Our target is SSU ribosomal protein S30P / sigma 54 modulation protein, from the Bacteroidota/Chlorobiota group.

Here is the target sequence: MNTSFTARHFEASKRLHNYSVEAVQKLTKFYDGILDCDIIVQPTQDHDEPQSAELTVKVKGDLLQASEKAATYEQALGKAIDNMTRQLRKYKDKRSK

And here is our starting antibody Fv, numbered sequentially along each chain: VH: QVQLQESGPGLVKPSETLSLTCTVSGFSLTSYDVHWVRQAPGKGLEWLGVIWKDRGTYYNTPFTSRLTISVDTSKNQFSLKLSSVTAADTAVYYCARSQKSYLDHWGQGTLVTVSS VL: EIVLTQSPDFQSVTPKEKVTITCRASQSVDEFLHWYQQKPDQSPKLLIKHIDELQSGIPSRFSGSGSGTDFTLTINSLEAEDAATYYCQQGDGMPFTFGQGTKLEIK

Modelled complex:
Amino acid sequence: MNTSFTARHFEASKRLHNYSVEAVQKLTKFYDGILDCDIIVQPTQDHDEPQSAELTVKVKGDLLQASEKAATYEQALGKAIDNMTRQLRKYKDKRSK
Amino acid sequence: QVQLQESGPGLVKPSETLSLTCTVSGFSLTSYDVHWVRQAPGKGLEWLGVIWKDRGTYYNTPFTSRLTISVDTSKNQFSLKLSSVTAADTAVYYCARSQKSYLDHWGQGTLVTVSS
Amino acid sequence: EIVLTQSPDFQSVTPKEKVTITCRASQSVDEFLHWYQQKPDQSPKLLIKHIDELQSGIPSRFSGSGSGTDFTLTINSLEAEDAATYYCQQGDGMPFTFGQGTKLEIK
Repeated sequence: MNTSFTARHFEASKRLHNYSVEAVQKLTKFYDGILDCDIIVQPTQDHDEPQSAELTVKVKGDLLQASEKAATYEQALGKAIDNMTRQLRKYKDKRSK
Repeated sequence: QVQLQESGPGLVKPSETLSLTCTVSGFSLTSYDVHWVRQAPGKGLEWLGVIWKDRGTYYNTPFTSRLTISVDTSKNQFSLKLSSVTAADTAVYYCARSQKSYLDHWGQGTLVTVSS
Repeated sequence: EIVLTQSPDFQSVTPKEKVTITCRASQSVDEFLHWYQQKPDQSPKLLIKHIDELQSGIPSRFSGSGSGTDFTLTINSLEAEDAATYYCQQGDGMPFTFGQGTKLEIK
């Protein structure tokens, strides 16, 4: 699985970068056919959920996207991973006829 | 090499719009963000806002209703407009660039006086 | 908004002495704390980025240290040309903010 990390509108610490790349690896344990996983993190205008994470996952014949907000980038990414896991389950069910 | 140069009128009347241009050279507009910072005479630095390389903007809270930052890539120019000015807007105005979280190159600054 | 408080506001210093300027942030700014020098009638100039990384062309008598919320700029042997106002700046969050400045004068 090819992974990219992009921080928009702020400089991400090395800790956040490494955490994010490592955290999305759990998607490969759920589905081993992921071609690419692109991580985008950026601030929001929402006072209560000021940090967002977006995952774009490329699989054969489809492009899946999950976007979540939270108090921290790590929490937003965790929510986006949970969202993406649900989408991957639906994708796998469609292929397992 | 890397250059930023502010220009515009040195005198603006109260209630009018302050309009400045930052002409840049020596770097790619798609790789760097441009910020505006001002300094009232004898005072410290005040960050006004940024236009990011993806063209999004962020304005410091006191200026959200009055400030517009824009870019004309064909002219290598960034613009600042500050509406409804008062004497409190008298300052030296700087443009500066960033790729990270710091401002590594600054223009020379241009003084704008708001006076009747 | 992250507030940066510098100390002292003003210092009159004899050449060749060691000078220490502090910057305290109202919350952690991680490694995104930077220092600028502004000489009279000039634009600010980046001195130190990411707490302790000297910008290219900056003399080695300048150094930075600290972590989280407490940061220090040190000039180990002050020279006359170092008479200036010094600012810390955080880039951890928007808006970027500056400390109020520390003015150094030569006795």

Every structure and binding outcome that follows is predicted, not measured.

## Step 1: H:W52E

Against the target, the H:W52E variant is predicted to perform far worse than the starting antibody, our first working design. H: and L: mark the binder's heavy and light chains, and target residues have no prefix. H:W52, in CDR-H2, rests against the target's H9. With glutamate there, the model cannot place the binder reliably, probably because a small, charged group cannot replace a broad aromatic face. We keep the tryptophan.

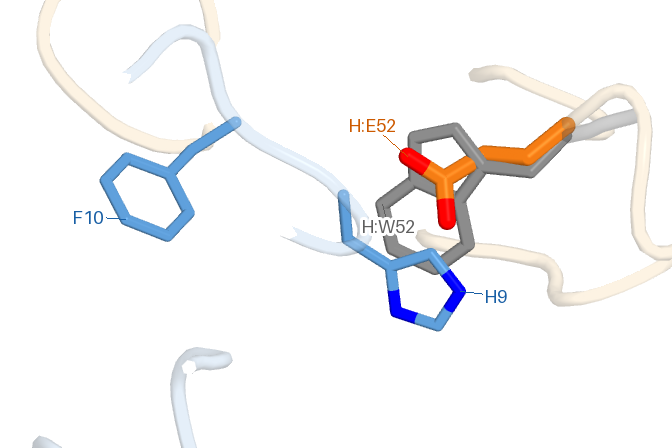
H:W52E laid onto the earlier design's pose near H9 and F10, with the old side chain gray, the new one orange and target residues blue. Only one of the repeated predictions is pictured each time, with dashes for its possible hydrogen bonds; the description keeps to bonds found in a majority of the models.

## Step 2: L:F32N

Carrying L:F32N, the binder forms a predicted interaction far weaker than the working design's. This CDR-L1 phenylalanine lies against E11 and S13, and asparagine leaves us without a convincing complex. That suggests the spot needs nonpolar bulk.

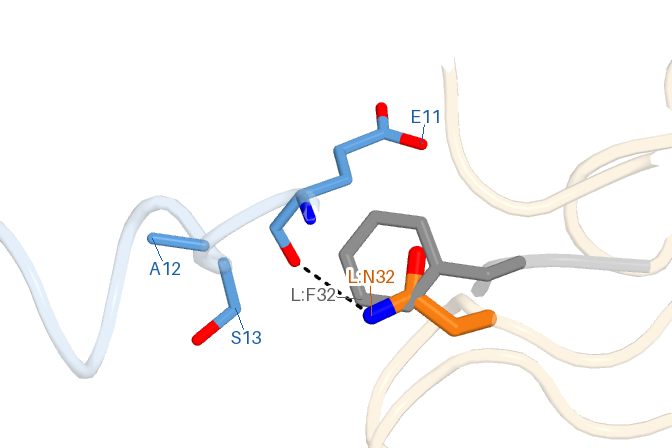
L:F32N beside target residues E11, A12 and S13.

## Step 3: L:H50R

Introducing L:H50R decreases predicted affinity. The histidine, in CDR-L2, sits against E11 and hydrogen-bonds to it. Arginine makes a salt bridge instead, while H:Y58 picks up Q45 and L:F32 picks up A12. That sounds like a good trade, but the ring's close fit apparently matters more than pairing charges, so histidine stays.

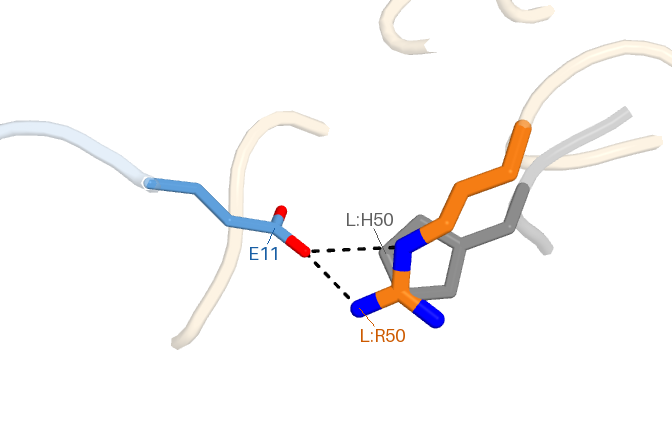
L:H50R with the target's E11.

## Step 4: L:E31L

The model says L:E31L weakens the interface. This CDR-L1 glutamate sits near the target's E11, so you might expect removing a like charge to help. But leucine finds no lasting contact, and a new one between H:Y58 and Q45 does not compensate. Perhaps the position suits a polar side chain. We keep glutamate.

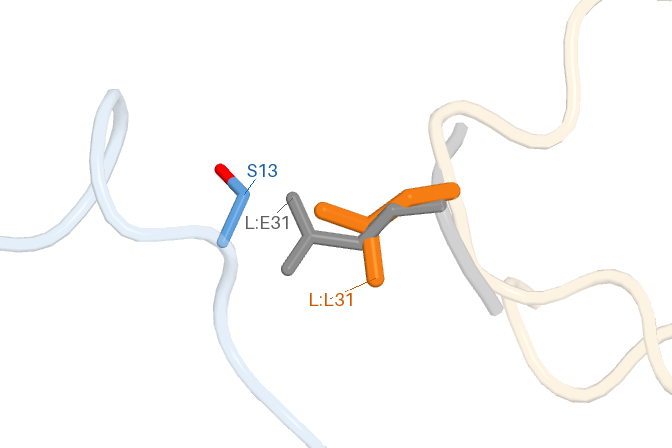
L:E31L near the target's S13.

## Step 5: L:D30E

If you make L:D30E, predicted binding stays about where it was. The aspartate, also in CDR-L1, only grazes S13 and R15. The longer glutamate hydrogen-bonds to S13 and forms a salt bridge with R15, while L:E31 settles against S13 and no longer crowds E11. These attractive contacts bring no clear benefit, and aspartate stays.

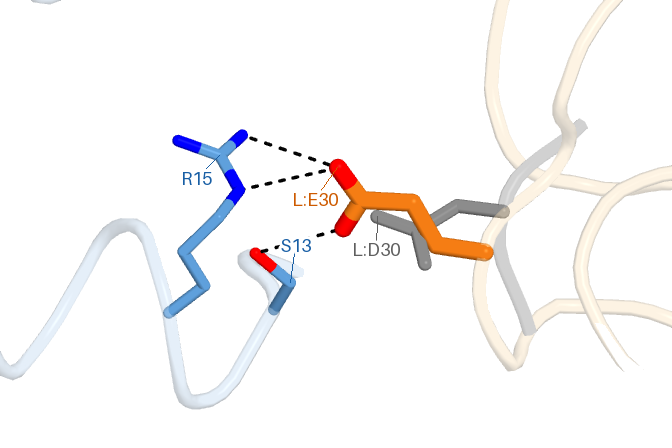
L:D30E with target residues S13 and R15.

## Step 6: L:H50N

The L:H50N variant performs far worse than the working design in the prediction. Where histidine holds E11, asparagine gives no dependable binding arrangement. An amide can donate hydrogen bonds too, so histidine's reach and shape likely matter.

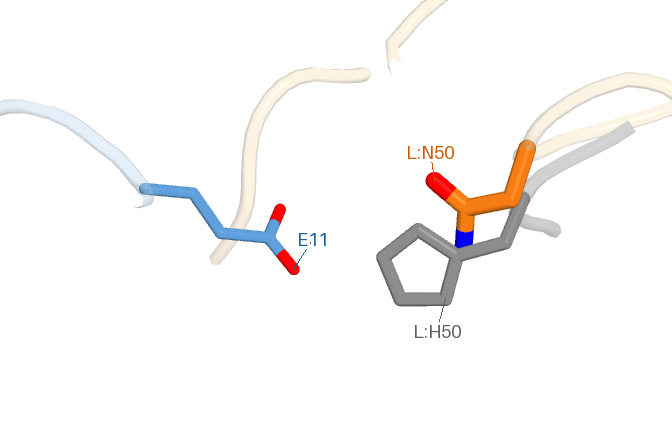
L:H50N beside the target's E11.

## Step 7: L:F32L

With L:F32L, the modelled interaction is stronger than the working design's. Leucine touches E11 and S13, just as phenylalanine does, so look at the surroundings. L:D30 now sits against S13 and hydrogen-bonds to it, L:E31 loses its unfavorable closeness to E11, and H:T57 gains a backbone hydrogen bond to Q45. A somewhat smaller hydrophobic side chain may let the loop seat better. We carry this edit forward.

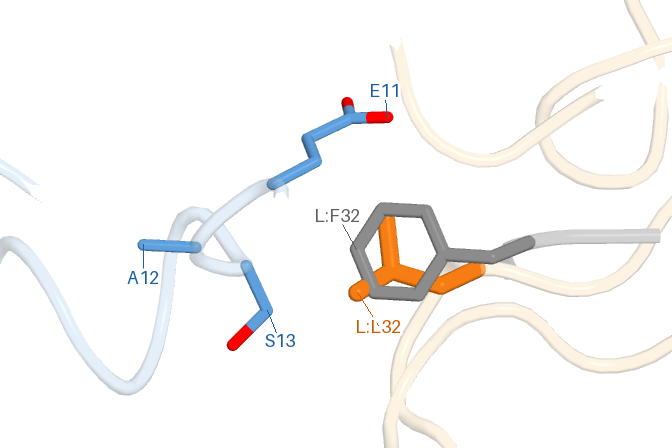
L:F32L with target residues E11, A12 and S13.

## Step 8: L:L32Q

Introducing L:L32Q sharply decreases predicted affinity. We give up leucine's fit against E11 and S13, and no trustworthy complex emerges. Glutamine is roughly similar in size, which points to polarity as the problem. Leucine stays.

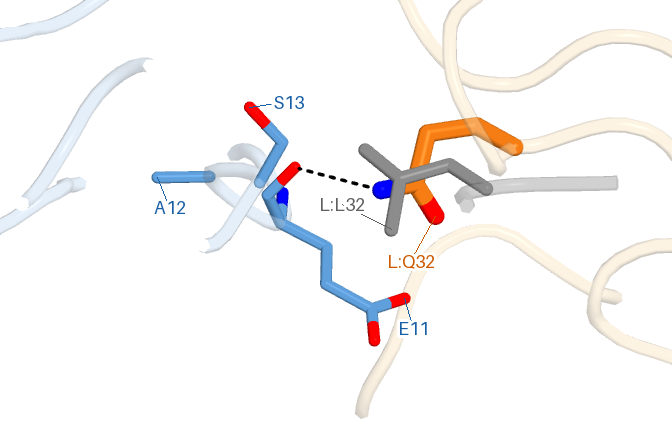
L:L32Q near the target's E11, A12 and S13.

## Step 9: L:E31D

According to the model, L:E31D greatly weakens the interface. In the working design, L:E31 now lies along S13 and K14 and hydrogen-bonds to the K14 backbone. Aspartate keeps the charge, yet the binder's placement becomes uncertain. Being one carbon shorter, it may not reach that backbone.

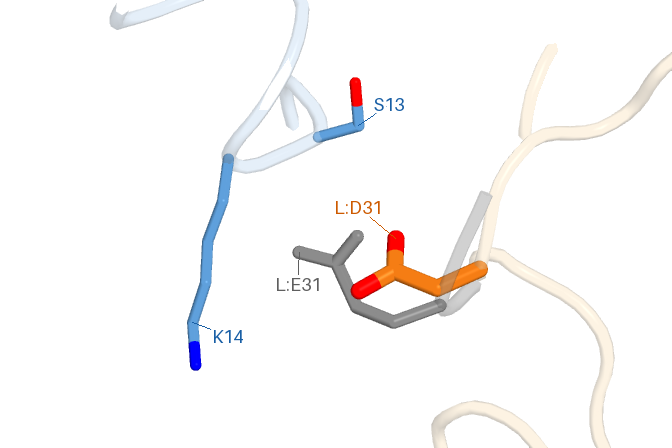
L:E31D with target residues S13 and K14.

## Step 10: L:D30P

Make L:D30P, and predicted binding goes down steeply. Aspartate here touches S13 and R15, with a hydrogen bond to the serine and a salt bridge to the arginine. Proline retains only the touch on S13. Its side chain offers no polar interaction, and its ring may also constrain the loop. We leave it behind.

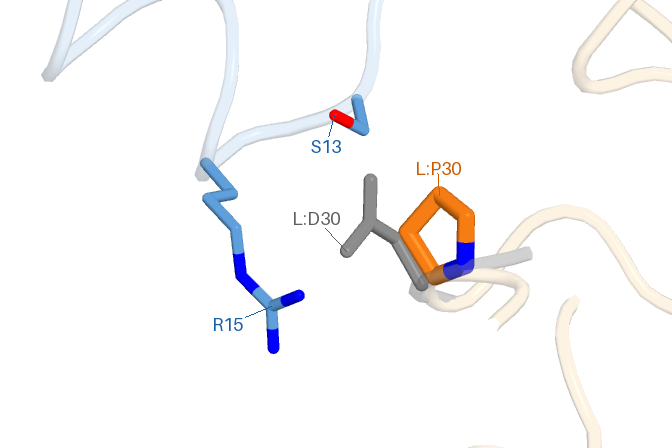
L:D30P beside the target's S13 and R15.

## Step 11: L:L32V

Against the target, L:L32V is expected to perform far worse than the working design. Valine is still hydrophobic, but the model finds no settled way to bind. Shorter and branched nearer the backbone, it probably cannot fill leucine's space against E11 and S13.

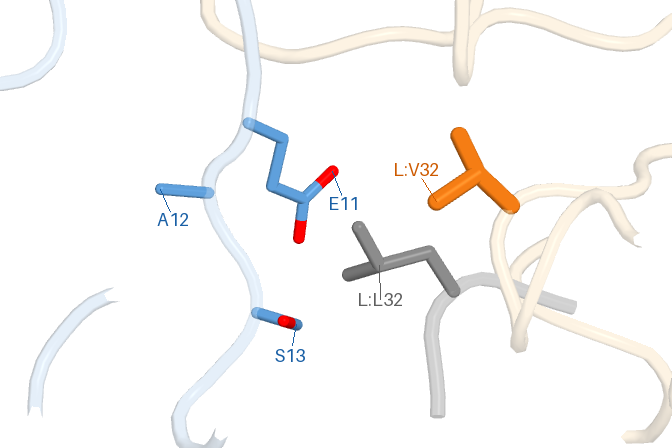
L:L32V alongside target residues E11, A12 and S13.

## Step 12: L:H50D

Carrying L:H50D, the binder has a much weaker computed interaction than the working design. We replace a hydrogen-bond partner of E11 with a short acid, and get no reliable complex. Repulsion between the carboxylates plausibly compounds the loss of the ring.

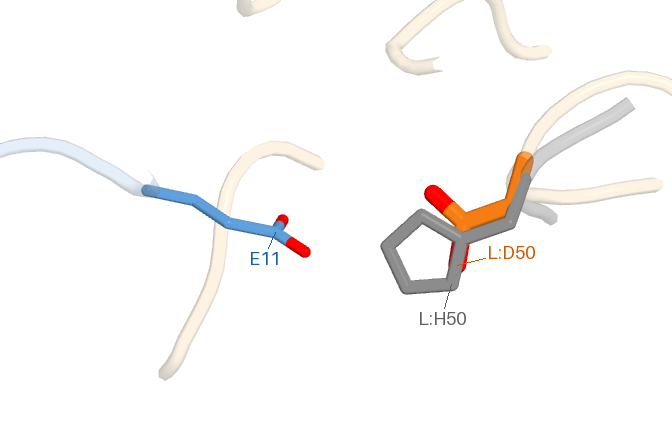
L:H50D near the target's E11.

## Step 13: L:D92H

Introducing L:D92H increases predicted affinity. At this CDR-L3 position, aspartate and histidine alike only brush F10. The new contact is over on the heavy chain, where H:T61 meets the target's H47. Removing a negative charge might help, but the local contacts don't explain the gain. The edit joins L:F32L in the working design.

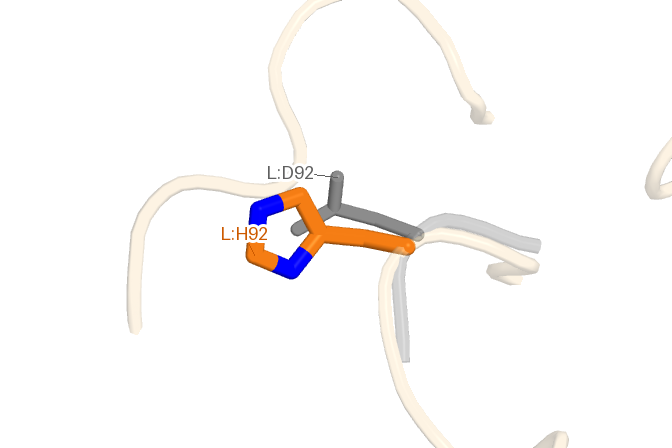
L:D92H, with no target residue close enough to be drawn.

## Step 14: L:D30Y

The model says L:D30Y leaves the interface about as strong as before. Aspartate's hydrogen bond to S13 and salt bridge with R15 go, but tyrosine leans on both residues and hydrogen-bonds to E74. L:H92 also meets Y73. This looks like an even exchange, suggesting the salt bridge is replaceable. We stay with aspartate.

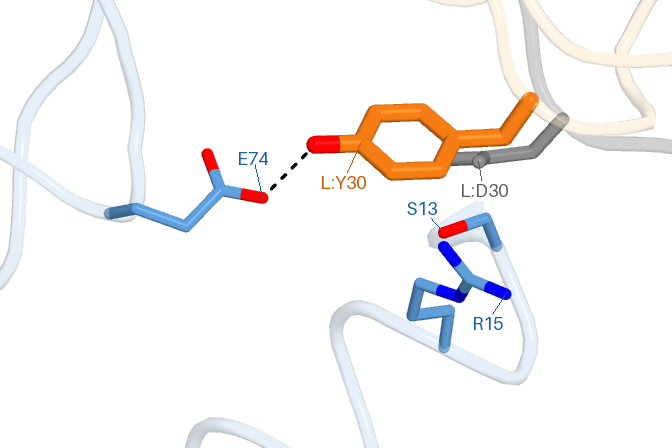
L:D30Y with target residues S13, R15 and E74.

## Step 15: L:D30E

If you make L:D30E in this newer working design, predicted binding essentially stays put. Glutamate reproduces aspartate's interactions with S13 and R15, so the extra length seems to add little. Meanwhile H:T57 and H:Y58 lose Q45, and H:T61 loses H47, at no evident net cost. Again we keep aspartate.

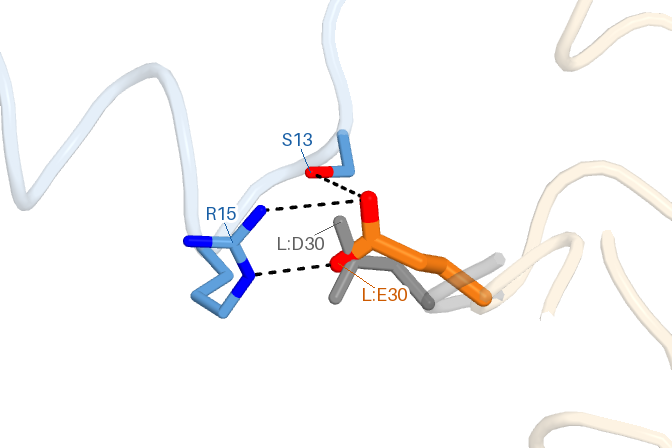
L:D30E beside the target's S13 and R15.

## Step 16: L:M94L

The L:M94L variant is predicted to perform better than the working design. In CDR-L3, methionine and leucine both nestle against P43, so the contacts alone don't tell us why. Leucine is less flexible and may pay less to settle against the proline ring. We carry it forward.

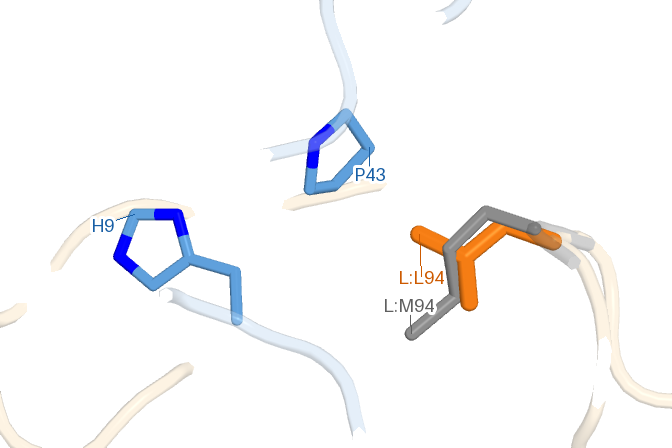
L:M94L with target residues H9 and P43.

## Step 17: H:W52N

With H:W52N, the predicted interaction is far weaker than the working design's. By now tryptophan both covers H9 and hydrogen-bonds to its backbone. Asparagine still touches H9, but that bond disappears, and H:D54 no longer presses against H9. H:Y58 gains contact with P43 without making up the loss. The large indole seems to hold this patch together, so it stays.

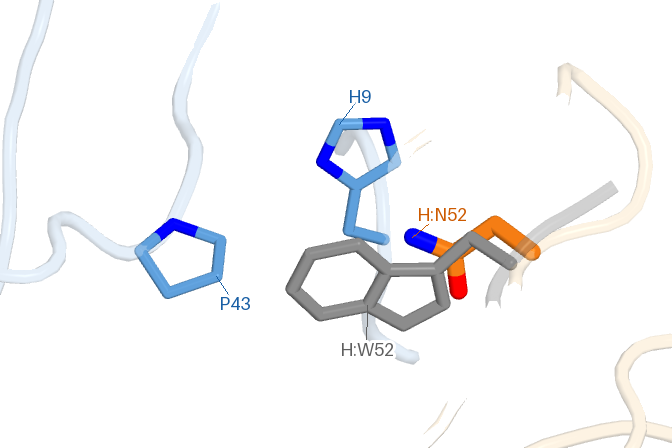
H:W52N near the target's H9 and P43.

## Step 18: L:F96Y

Introducing L:F96Y leaves predicted affinity roughly unchanged. Neither ring at this CDR-L3 position makes persistent contact with the target, so the added hydroxyl presumably has little to do. We keep phenylalanine.

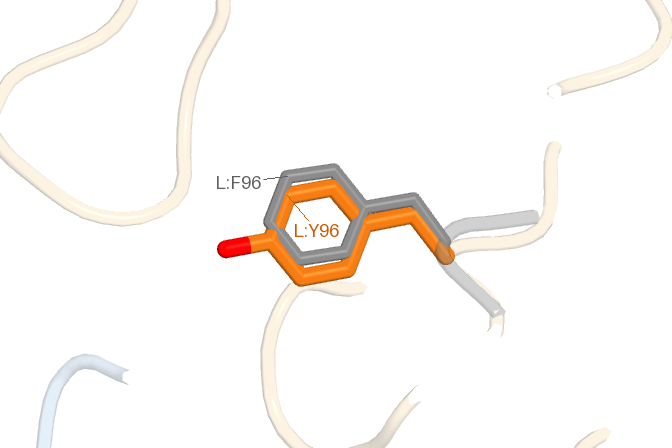
L:F96Y, with no target residue near enough to show.

## The resulting design

Our best design carries L:F32L, L:D92H and L:M94L, and is predicted to bind far better than the starting antibody.

Here is its sequence: VH: QVQLQESGPGLVKPSETLSLTCTVSGFSLTSYDVHWVRQAPGKGLEWLGVIWKDRGTYYNTPFTSRLTISVDTSKNQFSLKLSSVTAADTAVYYCARSQKSYLDHWGQGTLVTVSS VL: EIVLTQSPDFQSVTPKEKVTITCRASQSVDELLHWYQQKPDQSPKLLIKHIDELQSGIPSRFSGSGSGTDFTLTINSLEAEDAATYYCQQGHGLPFTFGQGTKLEIK

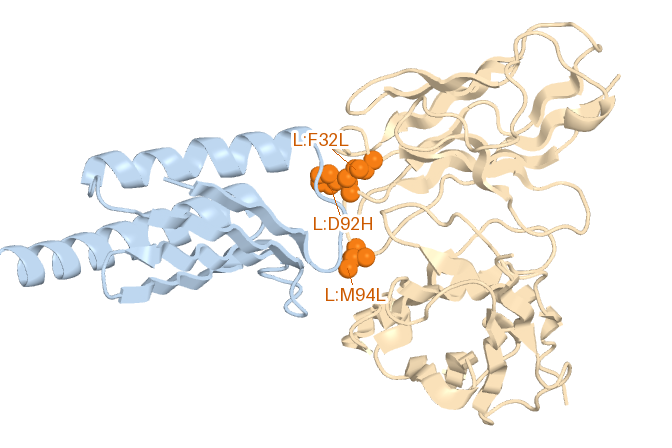
The whole final complex, with the target pale blue, the binder pale orange and side chains that differ from the start as orange spheres.

So what does this target want? The predictions favor a close fit along the stretch from H9 to R15. At H9, they favor the large aromatic H:W52, with H:D54 hydrogen-bonding alongside. Around E11, H:K100 and H:S101 of CDR-H3 make close contact, with hydrogen bonds from that serine and from L:H50, where histidine beats every replacement tried. Against E11 and S13, L:L32 appears to supply the preferred size of hydrophobic side chain.

Further along, L:E31 seems to need glutamate's polarity and reach to meet the K14 backbone. L:D30 is more forgiving, accepting glutamate or tyrosine, which can both engage S13 and R15. In CDR-L3, the predictions favor the hydrophobic L:L94 against P43 and, for unclear reasons, L:H92 over aspartate.

They argue against smaller polar replacements for H:W52, amides or valine at L:L32, leucine or aspartate at L:E31, and proline at L:D30. And be wary of trading a close fit for a salt bridge: at E11, the predictions favor the fit.